The target is a LytTR family transcriptional regulator from Cytophagales, and the chain used here may be only one domain of it. LytTR domains are known for binding DNA in bacterial gene regulation.

Target sequence: MNPLLPLSNHTSPRTNQVATIRVNDPLYGWRTRSIHELVMIRGAKGYSWLHWRDGSRHIMAYTLKHYELQLPNAAYIRIHQNCLVNRAFVQKVQLTHKGPMLHLSSGEKVAVSRRRWVSVKRALNPNPWTGVVEDHVPSASFAASDLD

The binder is a nanobody, a single antibody domain that reaches its target mainly through three loops, CDR1 to CDR3. Its residues are numbered sequentially along the chain shown.

Starting nanobody sequence: QVQLQESGGGLVQAGGSLRLSCAASGRTSSLLSMGWFRQAPGKEREFVATIYLEDGVTYYTDSVKGRFTISRDNAKNTVYLQMNSLKPDDTAVYYCAAGRGPGGNLRRESRYDYWGQGTQVTVSS

Predicted complex (target, then binder):
């Protein structure tokens, strides 16, 4: 051991975050997959369903909070008590009479809890002054879907 | 606690279709998944397909992908196996199985808490 390794204890989530996670595929065993292909995670009965870009899904015996603590905070947003979404896949936001709905580029649509909407909206557009006007950021399309 | 009753087996010519049903009764709210295994004469029982009942997520062994479809009717506590393009190699006793846990390895029989008695499927050439 080296006592200087606690410097990696900088508590920066990004220095401790991996670009991959291991999943236990129910037919093929343990696989390593890139978090950049992970669209969202849904919690259910103490388990988590991992939804992948290719349409596959894996059930894992870890809680949603376990994944929330492991994944990069800037990239994965808790939108519901039972749902964590990769912001890279958010295509647009639709305001409905039942509340905000995220449309994901995977084709999935997911509700945002009312309690979390303010923080989710900030996370999808963290700083209106950053000069993102020339970037076509998918999460910046609020106006087109707000009337529904 | 849970009883599983298979039906729908029979004799069919190669290229034909059959639909198996498995009705669950008893304490069915405890079930997380239901699926099918099969056992050909002289062979070990092998995994065919599983469906997770709440989420509808399905898994299939490779030899049946594209030919078999597992589905559910939660109101009836029933799972179906639609078997198309049947081959003589599909001849087996088909068993319904149900489990309470998420399961890592769907091929392991010990993963499943409840089993049906089996229904014969025979595919003639």
């Amino acid at each position: 051991m080296n006592p200087l390794l606690p410097l990696s204890n900088h508590t920066s989530p990004r220095t401790n975050q991996v670009a991959t996670i291991r999943v236990n595929d129910p037919l093929y065993g343990w696989r390593t997959r890139s978090i950049h292909e992970l669209v969202m995670i849904r919690g259910a009965k103490g388990y988590s369903w991992l939804h992948w870009r290719d349409g596959s899904r894996h059930i894992m015996a870890y809680t949603l909070k376990h994944y929330e603590l492991q994944l990069p905070n800037a990239a994965y947003i808790r939108i519901h008590q039972n749902c964590l979404v990769n912001r890279a896949f958010v295509q647009k936001v639709q305001l409905t009479h039942k509340g905000p709905m995220l449309h994901l580029s995977s084709g999935e649509k997911v509700a945002v809890s009312r309690r979390r909407w303010v923080s989710v909206k900030r996370a999808l557009n963290p700083n209106p002054w950053t000069g993102v006007v020339e970037d076509h950021v998918p999460s910046a399309s609020f106006a087109a879907s707000d009337l529904d | 606690q849970v009883q599983l009753q298979e039906s729908g087996g029979g004799l069919v010519q190669a290229g034909g279709s059959l639909r198996l049903s498995c009705a669950a009764s008893g304490r069915t709210s405890s079930l997380l998944s239901m699926g099918w295994f099969r056992q050909a004469p002289g062979k070990e029982r092998e995994f065919v397909a599983t469906i997770y009942l709440e989420d509808g997520v399905t898994y299939y062994t490779d030899s049946v992908k594209g030919r078999f479809t597992i589905s559910r009717d939660n109101a009836k506590n029933t799972v179906y196996l639609q078997m198309n393009s049947l081959k003589p190699d599909d001849t087996a006793v088909y068993y319904c199985a149900a489990g309470r846990g998420p399961g890592g390895n769907l091929r392991r029989e010990s993963r499943y808490d409840y089993w049906g008695q089996g229904t014969q499927v025979t595919v003639s050439s």

The structures here are modelled, and the outcomes rest on predicted interfaces, not on measured affinities.

The site on the target is a patch of strands bordered by loops. Strand residues N24, Y28, Y47, W49, R57, H58, I59 and M60 line it, with P26, L27 and A61 in the loops. Aromatic and nonpolar side chains dominate, but there are polar groups and exposed backbone to satisfy as well.

In the starting model, CDR2 of the nanobody covers W49: binder Y52 rests on target W49 and I59, V57 on W49 and R57, and D55 both touches and hydrogen-bonds W49. Binder Y59 packs against target P26 and L27, while its side chain hydrogen-bonds the backbone of R57. From CDR3, P102 meets target Y47 and I59, L106 covers P26 and L27 and pairs backbone to backbone with P26, and R107 lies on L27 and hydrogen-bonds its backbone. Two framework residues help: F47 against target L27, and D62 through a hydrogen bond to Y28.

The first variant carries S to F at position 29 in CDR1 and D to E at position 55 in CDR2. It is predicted to improve binding and becomes the parent sequence. Residue 29 has no lasting target contact before or after. E55 still packs on target W49, though the hydrogen bond made by D55 is not seen. The contacts therefore do not explain the gain, and the two substitutions cannot be separated.

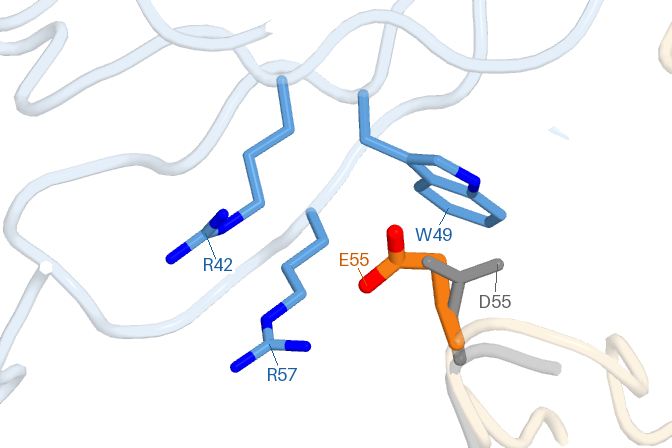
D to E at binder position 55, with the old side chain in gray, the new one in orange and target residues R42, W49 and R57 in blue. In every panel, a dashed line is a polar contact in that particular model; some don't hold up in repeat predictions, and the text doesn't count them.

Next come three CDR3 substitutions: G to K at position 104, N to K at 105 and L to K at 106. Together they are predicted to destabilize the complex, so the parent sequence stands. The binder shifts on the target. L106 loses its packing on P26 and L27 and its backbone pairing with P26, while Y59 and R107 both come away from L27. New contacts, L32 on target I59 and E55 hydrogen-bonded to W49, do not make up for this. Three added positive charges probably suit this largely nonpolar edge poorly.

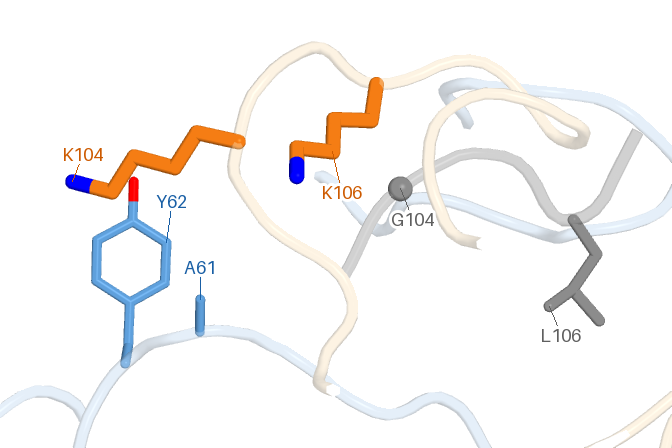
L to K at position 106 and G to K at position 104, with the old binder laid onto the new pose and target residues A61 and Y62 drawn.

Another variant combines P to K at position 102, N to D at 105 and L to R at 106. Predicted affinity is far lower, and the parent sequence is kept. In the parent, P102 sits against target Y47, I59 and A61, and L106 covers P26 and L27; N105 only grazes P26. The variant cannot be placed reliably, so its new contacts are unknown. A likely factor is the charge introduced at 102 and 106, where nonpolar side chains had been packed.

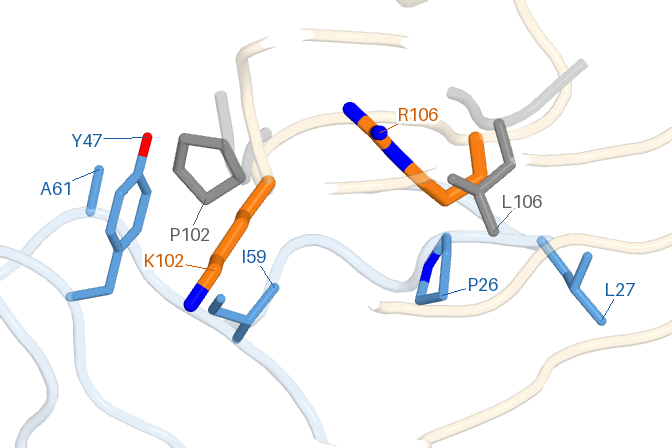
P to K at position 102 and L to R at position 106, with target residues P26, L27, Y47, I59 and A61.

The following variant has Y to F at position 52, V to I at 57 and P to V at 102. It is predicted to stabilize the complex, and it is the new parent sequence. All three residues keep their neighbors: F52 on target W49 and I59, I57 on W49 and R57, V102 on Y47, I59 and A61. Elsewhere, E55 now hydrogen-bonds both Y47 and W49, and Y59 also reaches W49. The nonpolar character of all three new side chains plausibly suits this surface, though their shares cannot be divided.

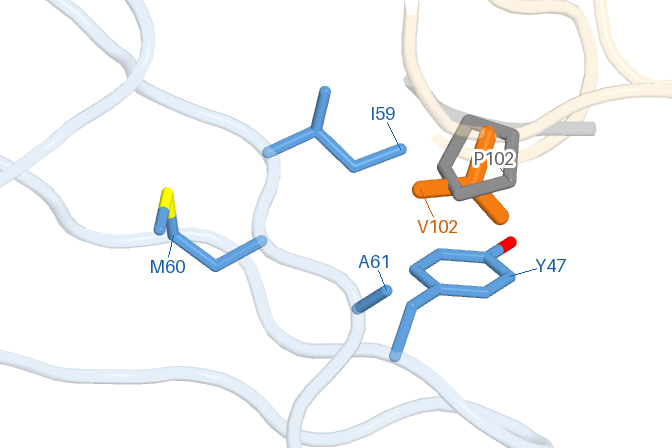
P to V at position 102, beside target residues Y47, I59, M60 and A61.

L to V at position 32, Y to M at 59 and N to Y at 105 are then combined. The result is predicted to impair binding severely, leaving the parent sequence in place. L32 had packed on target Y47, and Y59 on P26, L27 and W49 while hydrogen-bonding the backbone of R57. No dependable arrangement emerges for the variant. M59 has neither the ring nor the hydroxyl of tyrosine, which may be part of the cause.

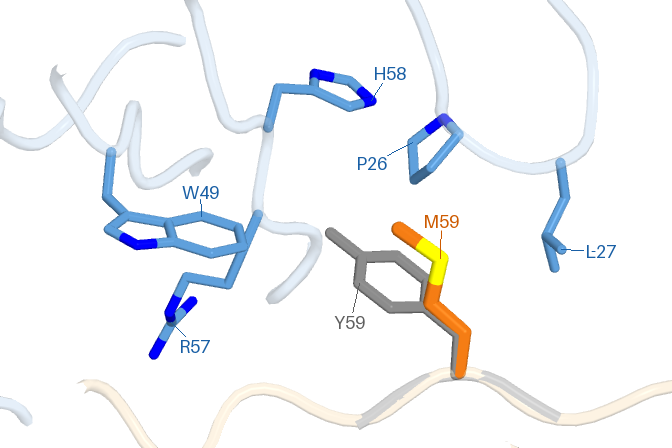
Y to M at position 59, laid onto the earlier design's pose near target residues P26, L27, W49, R57 and H58.

In the next variant, E becomes P at position 54, V becomes L at 102 and R becomes P at 107. The complex is predicted to be strongly destabilized, and the parent sequence remains. E54 had no lasting contact, V102 packed on target Y47, I59 and A61, and R107 held L27 by packing and a hydrogen bond to its backbone. The model gives no trustworthy binding mode. Proline at 107 cannot replace arginine's side-chain hydrogen bond, a plausible contributor.

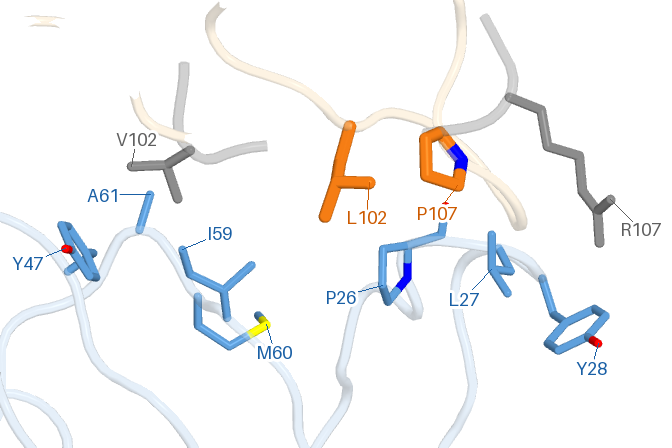
V to L at position 102 and R to P at position 107, laid onto the earlier design's pose with target residues P26, L27, Y28, Y47, I59, M60 and A61.

L to I at position 32, I to L at 57 and L to P at 106 form another set. Binding is predicted to be greatly diminished; the parent sequence does not change. The first two swaps keep nonpolar side chains of equal size, at positions that had touched target Y47 and W49 with R57. L106, however, had paired through its backbone with P26. Proline lacks the backbone hydrogen other residues carry, so that pairing may suffer, but the variant's placement is too uncertain to show it.

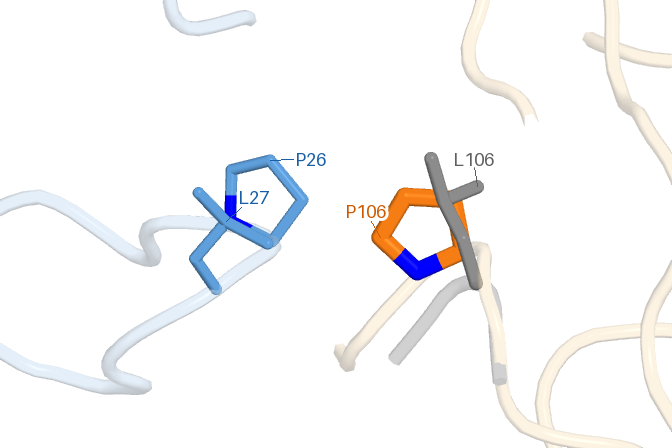
L to P at position 106, facing target residues P26 and L27.

Here F to L at position 52, Y to N at 59 and V to A at 102 occur together. Predicted affinity drops sharply, and the parent sequence is retained. These residues had covered much of the site: F52 on target W49 and I59, Y59 on P26, L27 and W49, V102 on Y47, I59 and A61. The variant has no clear docked position. Two aromatic rings are gone and alanine is smaller than valine, so lost nonpolar surface is a reasonable suspect.

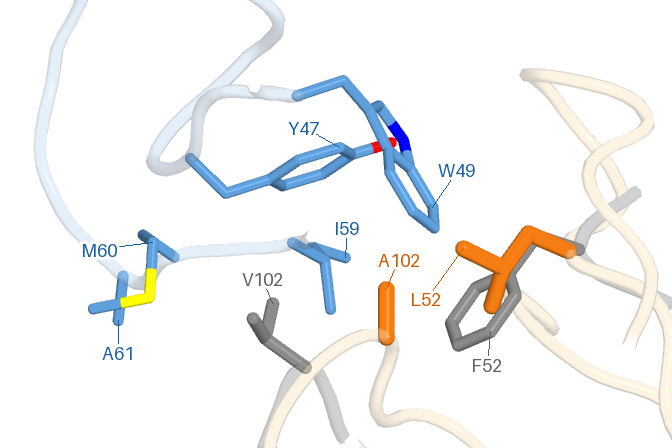
V to A at position 102 and F to L at position 52, laid onto the earlier design's pose with target residues Y47, W49, I59, M60 and A61.

The next variant puts W in place of F at position 52, W in place of Y at 59 and E in place of R at 107. It is predicted to destabilize the complex strongly, so work continues from the same parent sequence. The parent's F52 packs on target W49 and I59, Y59 hydrogen-bonds the backbone of R57, and R107 does the same to L27. None of these contacts can be traced in the variant with confidence. Both tryptophans are aromatic but bulkier, and crowding may contribute, as may the reversed charge at 107.

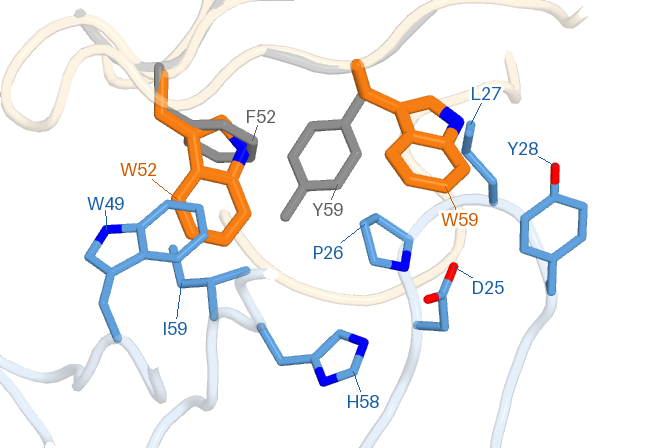
Y to W at position 59 and F to W at position 52, laid onto the earlier design's pose with target residues D25, P26, L27, Y28, W49, H58 and I59.

E to D at position 55, Y to E at 59 and G to S at 104 are tested as a group. They are predicted to impair binding by a wide margin, and the parent sequence holds. E55 had packed on and hydrogen-bonded target Y47 and W49; Y59 had spanned P26, L27 and W49; G104 merely brushed N24 and P26. The variant yields no reliable complex. Glutamate at 59 trades an aromatic ring for a negative charge, a probable disadvantage beside these nonpolar residues.

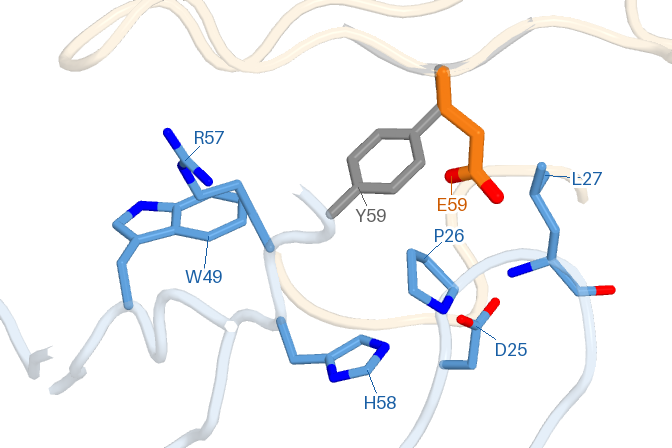
Y to E at position 59, laid onto the earlier design's pose with target residues D25, P26, L27, W49, R57 and H58.

Now L changes to M at position 32, E to R at 54 and G to I at 99. The combination is predicted to boost binding, and it replaces the parent sequence. M32 keeps the packing on target Y47, R54 touches Y47 only lightly, and residue 99 has no lasting contact in either form. The hydrogen bond from binder D62 to target Y28 is even lost. The contacts leave this gain unexplained, and it belongs to the three substitutions jointly.

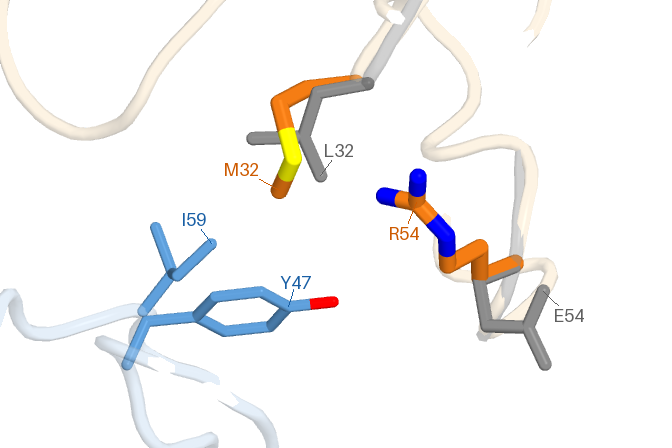
L to M at position 32 and E to R at position 54, near target residues Y47 and I59.

Y to F at position 59, L to I at 106 and R to H at 107 make up the following variant. Predicted affinity is much lower, and the parent sequence stays. Y59 and R107 each hydrogen-bond target backbone, at R57 and L27, and L106 packs on P26 and L27. The variant's pose is not dependable. Phenylalanine keeps the ring at 59 but has no hydroxyl, so its side chain cannot make tyrosine's hydrogen bond; that may matter here.

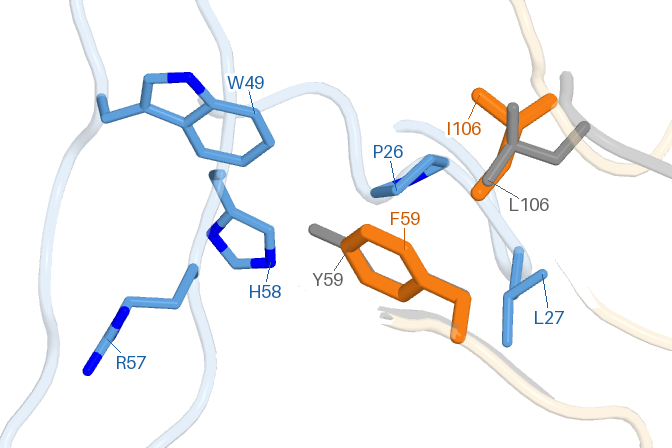
Y to F at position 59 and L to I at position 106, laid onto the earlier design's pose with target residues P26, L27, W49, R57 and H58.

Another trio is Y to R at position 59, L to P at 106 and R to Y at 107. The complex is predicted to be heavily destabilized, with no change to the parent sequence. All three positions had served the edge around target P26 and L27, and R107 had also packed on Y28. No credible placement replaces those contacts. The variant loses the ring at 59 and the positive charge at 107, either of which could weaken the fit.

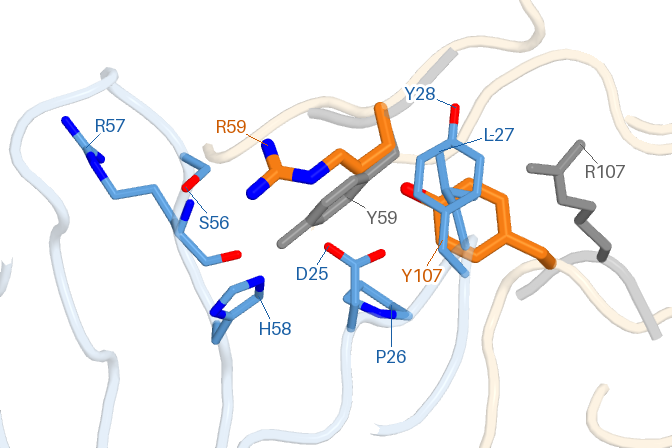
Y to R at position 59 and R to Y at position 107, laid onto the earlier design's pose with target residues D25, P26, L27, Y28, S56, R57 and H58.

M to E at position 32, F to L at 52 and Y to V at 59 are introduced together. This is predicted to diminish binding greatly, and the parent sequence persists. M32 had packed on target Y47, F52 on W49 and I59, and Y59 on P26, L27 and W49. The model cannot settle the variant on the site. The loss of two aromatic rings, with a charge added at 32, offers a plausible explanation.

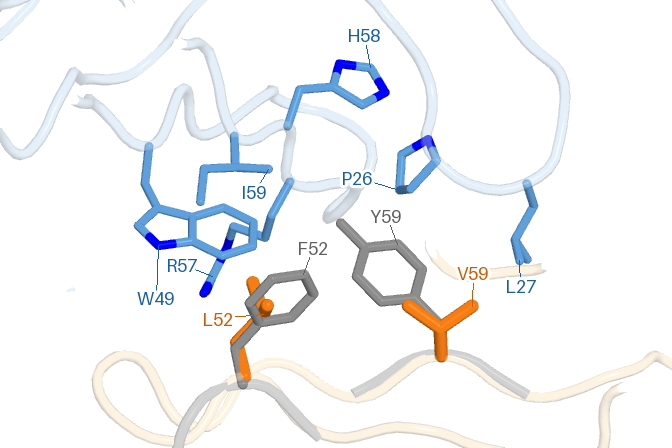
Y to V at position 59 and F to L at position 52, laid onto the earlier design's pose with target residues P26, L27, W49, R57, H58 and I59.

The next variant pairs F to Y at position 52 with G to I at 104. It is predicted to impair binding severely, so the parent sequence is unchanged. This time the pose is readable: Y52 still packs on target W49 and I59, I104 gains packing on N24, and V102 loses A61. Such small changes do not account for so large a drop. Nonpolar isoleucine against polar N24 is one possible mismatch, but the two substitutions are not separated.

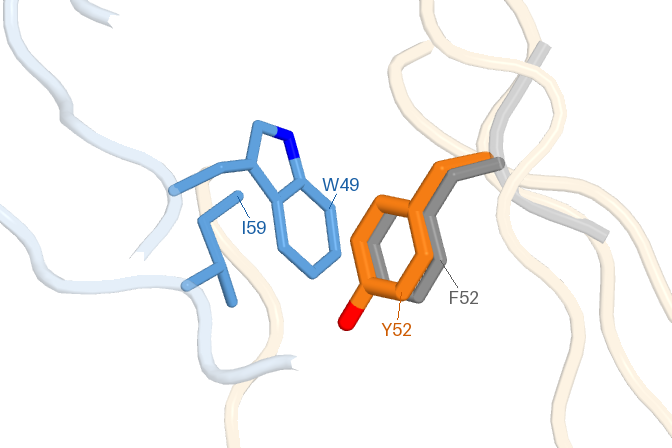
F to Y at position 52, beside target residues W49 and I59.

Y to W at position 59, G to N at 103 and N to V at 105 follow. Predicted affinity falls far below that of the parent sequence, which is kept. Y59 had joined packing on target P26, L27 and W49 to a hydrogen bond with the backbone of R57, whereas G103 and N105 made only passing contacts. The new interface cannot be assigned confidently. Tryptophan is larger and lacks tyrosine's hydroxyl, which may count against it.

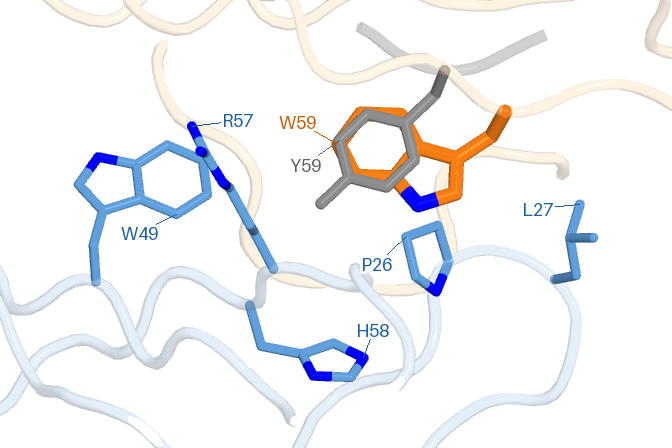
Y to W at position 59, with target residues P26, L27, W49, R57 and H58.

The best design overall is the parent sequence that gained M32, R54 and I99. It differs from the start at eight positions, and its predicted affinity is far higher.

Final nanobody sequence: QVQLQESGGGLVQAGGSLRLSCAASGRTFSLMSMGWFRQAPGKEREFVATIFLREGITYYTDSVKGRFTISRDNAKNTVYLQMNSLKPDDTAVYYCAAIRGVGGNLRRESRYDYWGQGTQVTVSS

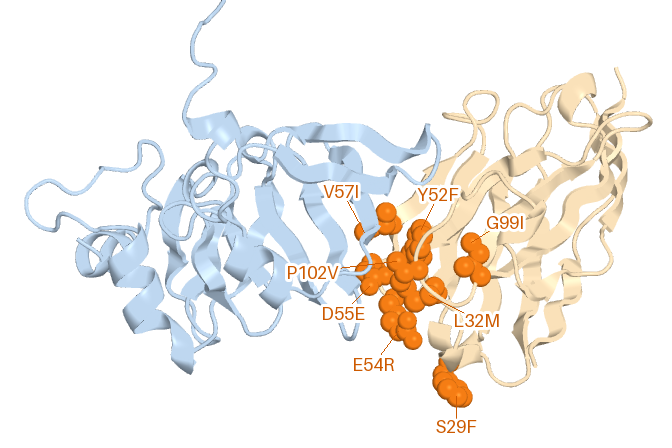
The whole final complex, with the target in pale blue, the binder in pale orange and the side chains that differ from the start as orange spheres.

For this target, the predictions favor a nonpolar, partly aromatic CDR2 over W49 and I59. Phenylalanine at position 52 and isoleucine at 57 belong to the best design, while leucine or tryptophan at 52 and leucine at 57 appear only in losing combinations. Glutamate at 55 suits the polar side of this patch, where it hydrogen-bonds target Y47 and W49. Against Y47, position 32 does well with methionine; the variants with V, I or E there fail, though always with other changes.

Tyrosine at 59 looks like the residue to keep. Every variant that replaces it, with M, N, W, E, F, R or V, does much worse, and none of these offers both a ring and a hydroxyl. None was tested alone, so the case is strong but not proven. At 102, valine fits the pocket formed by Y47, I59 and A61; lysine, leucine and alanine all occur in failed combinations.

At the P26 and L27 edge, the predictions favor keeping leucine at 106, for packing and backbone pairing, and arginine at 107, for its hydrogen bond to the backbone of L27. Charge or proline at 106 is best avoided, and even isoleucine there has no support. Positions 103 to 105 touch the target only lightly, yet no variant that changes them improves on its parent, so they are better left alone. The gains that include F29, R54 and I99 show that residues with little or no direct contact may still matter, for reasons the contacts do not reveal.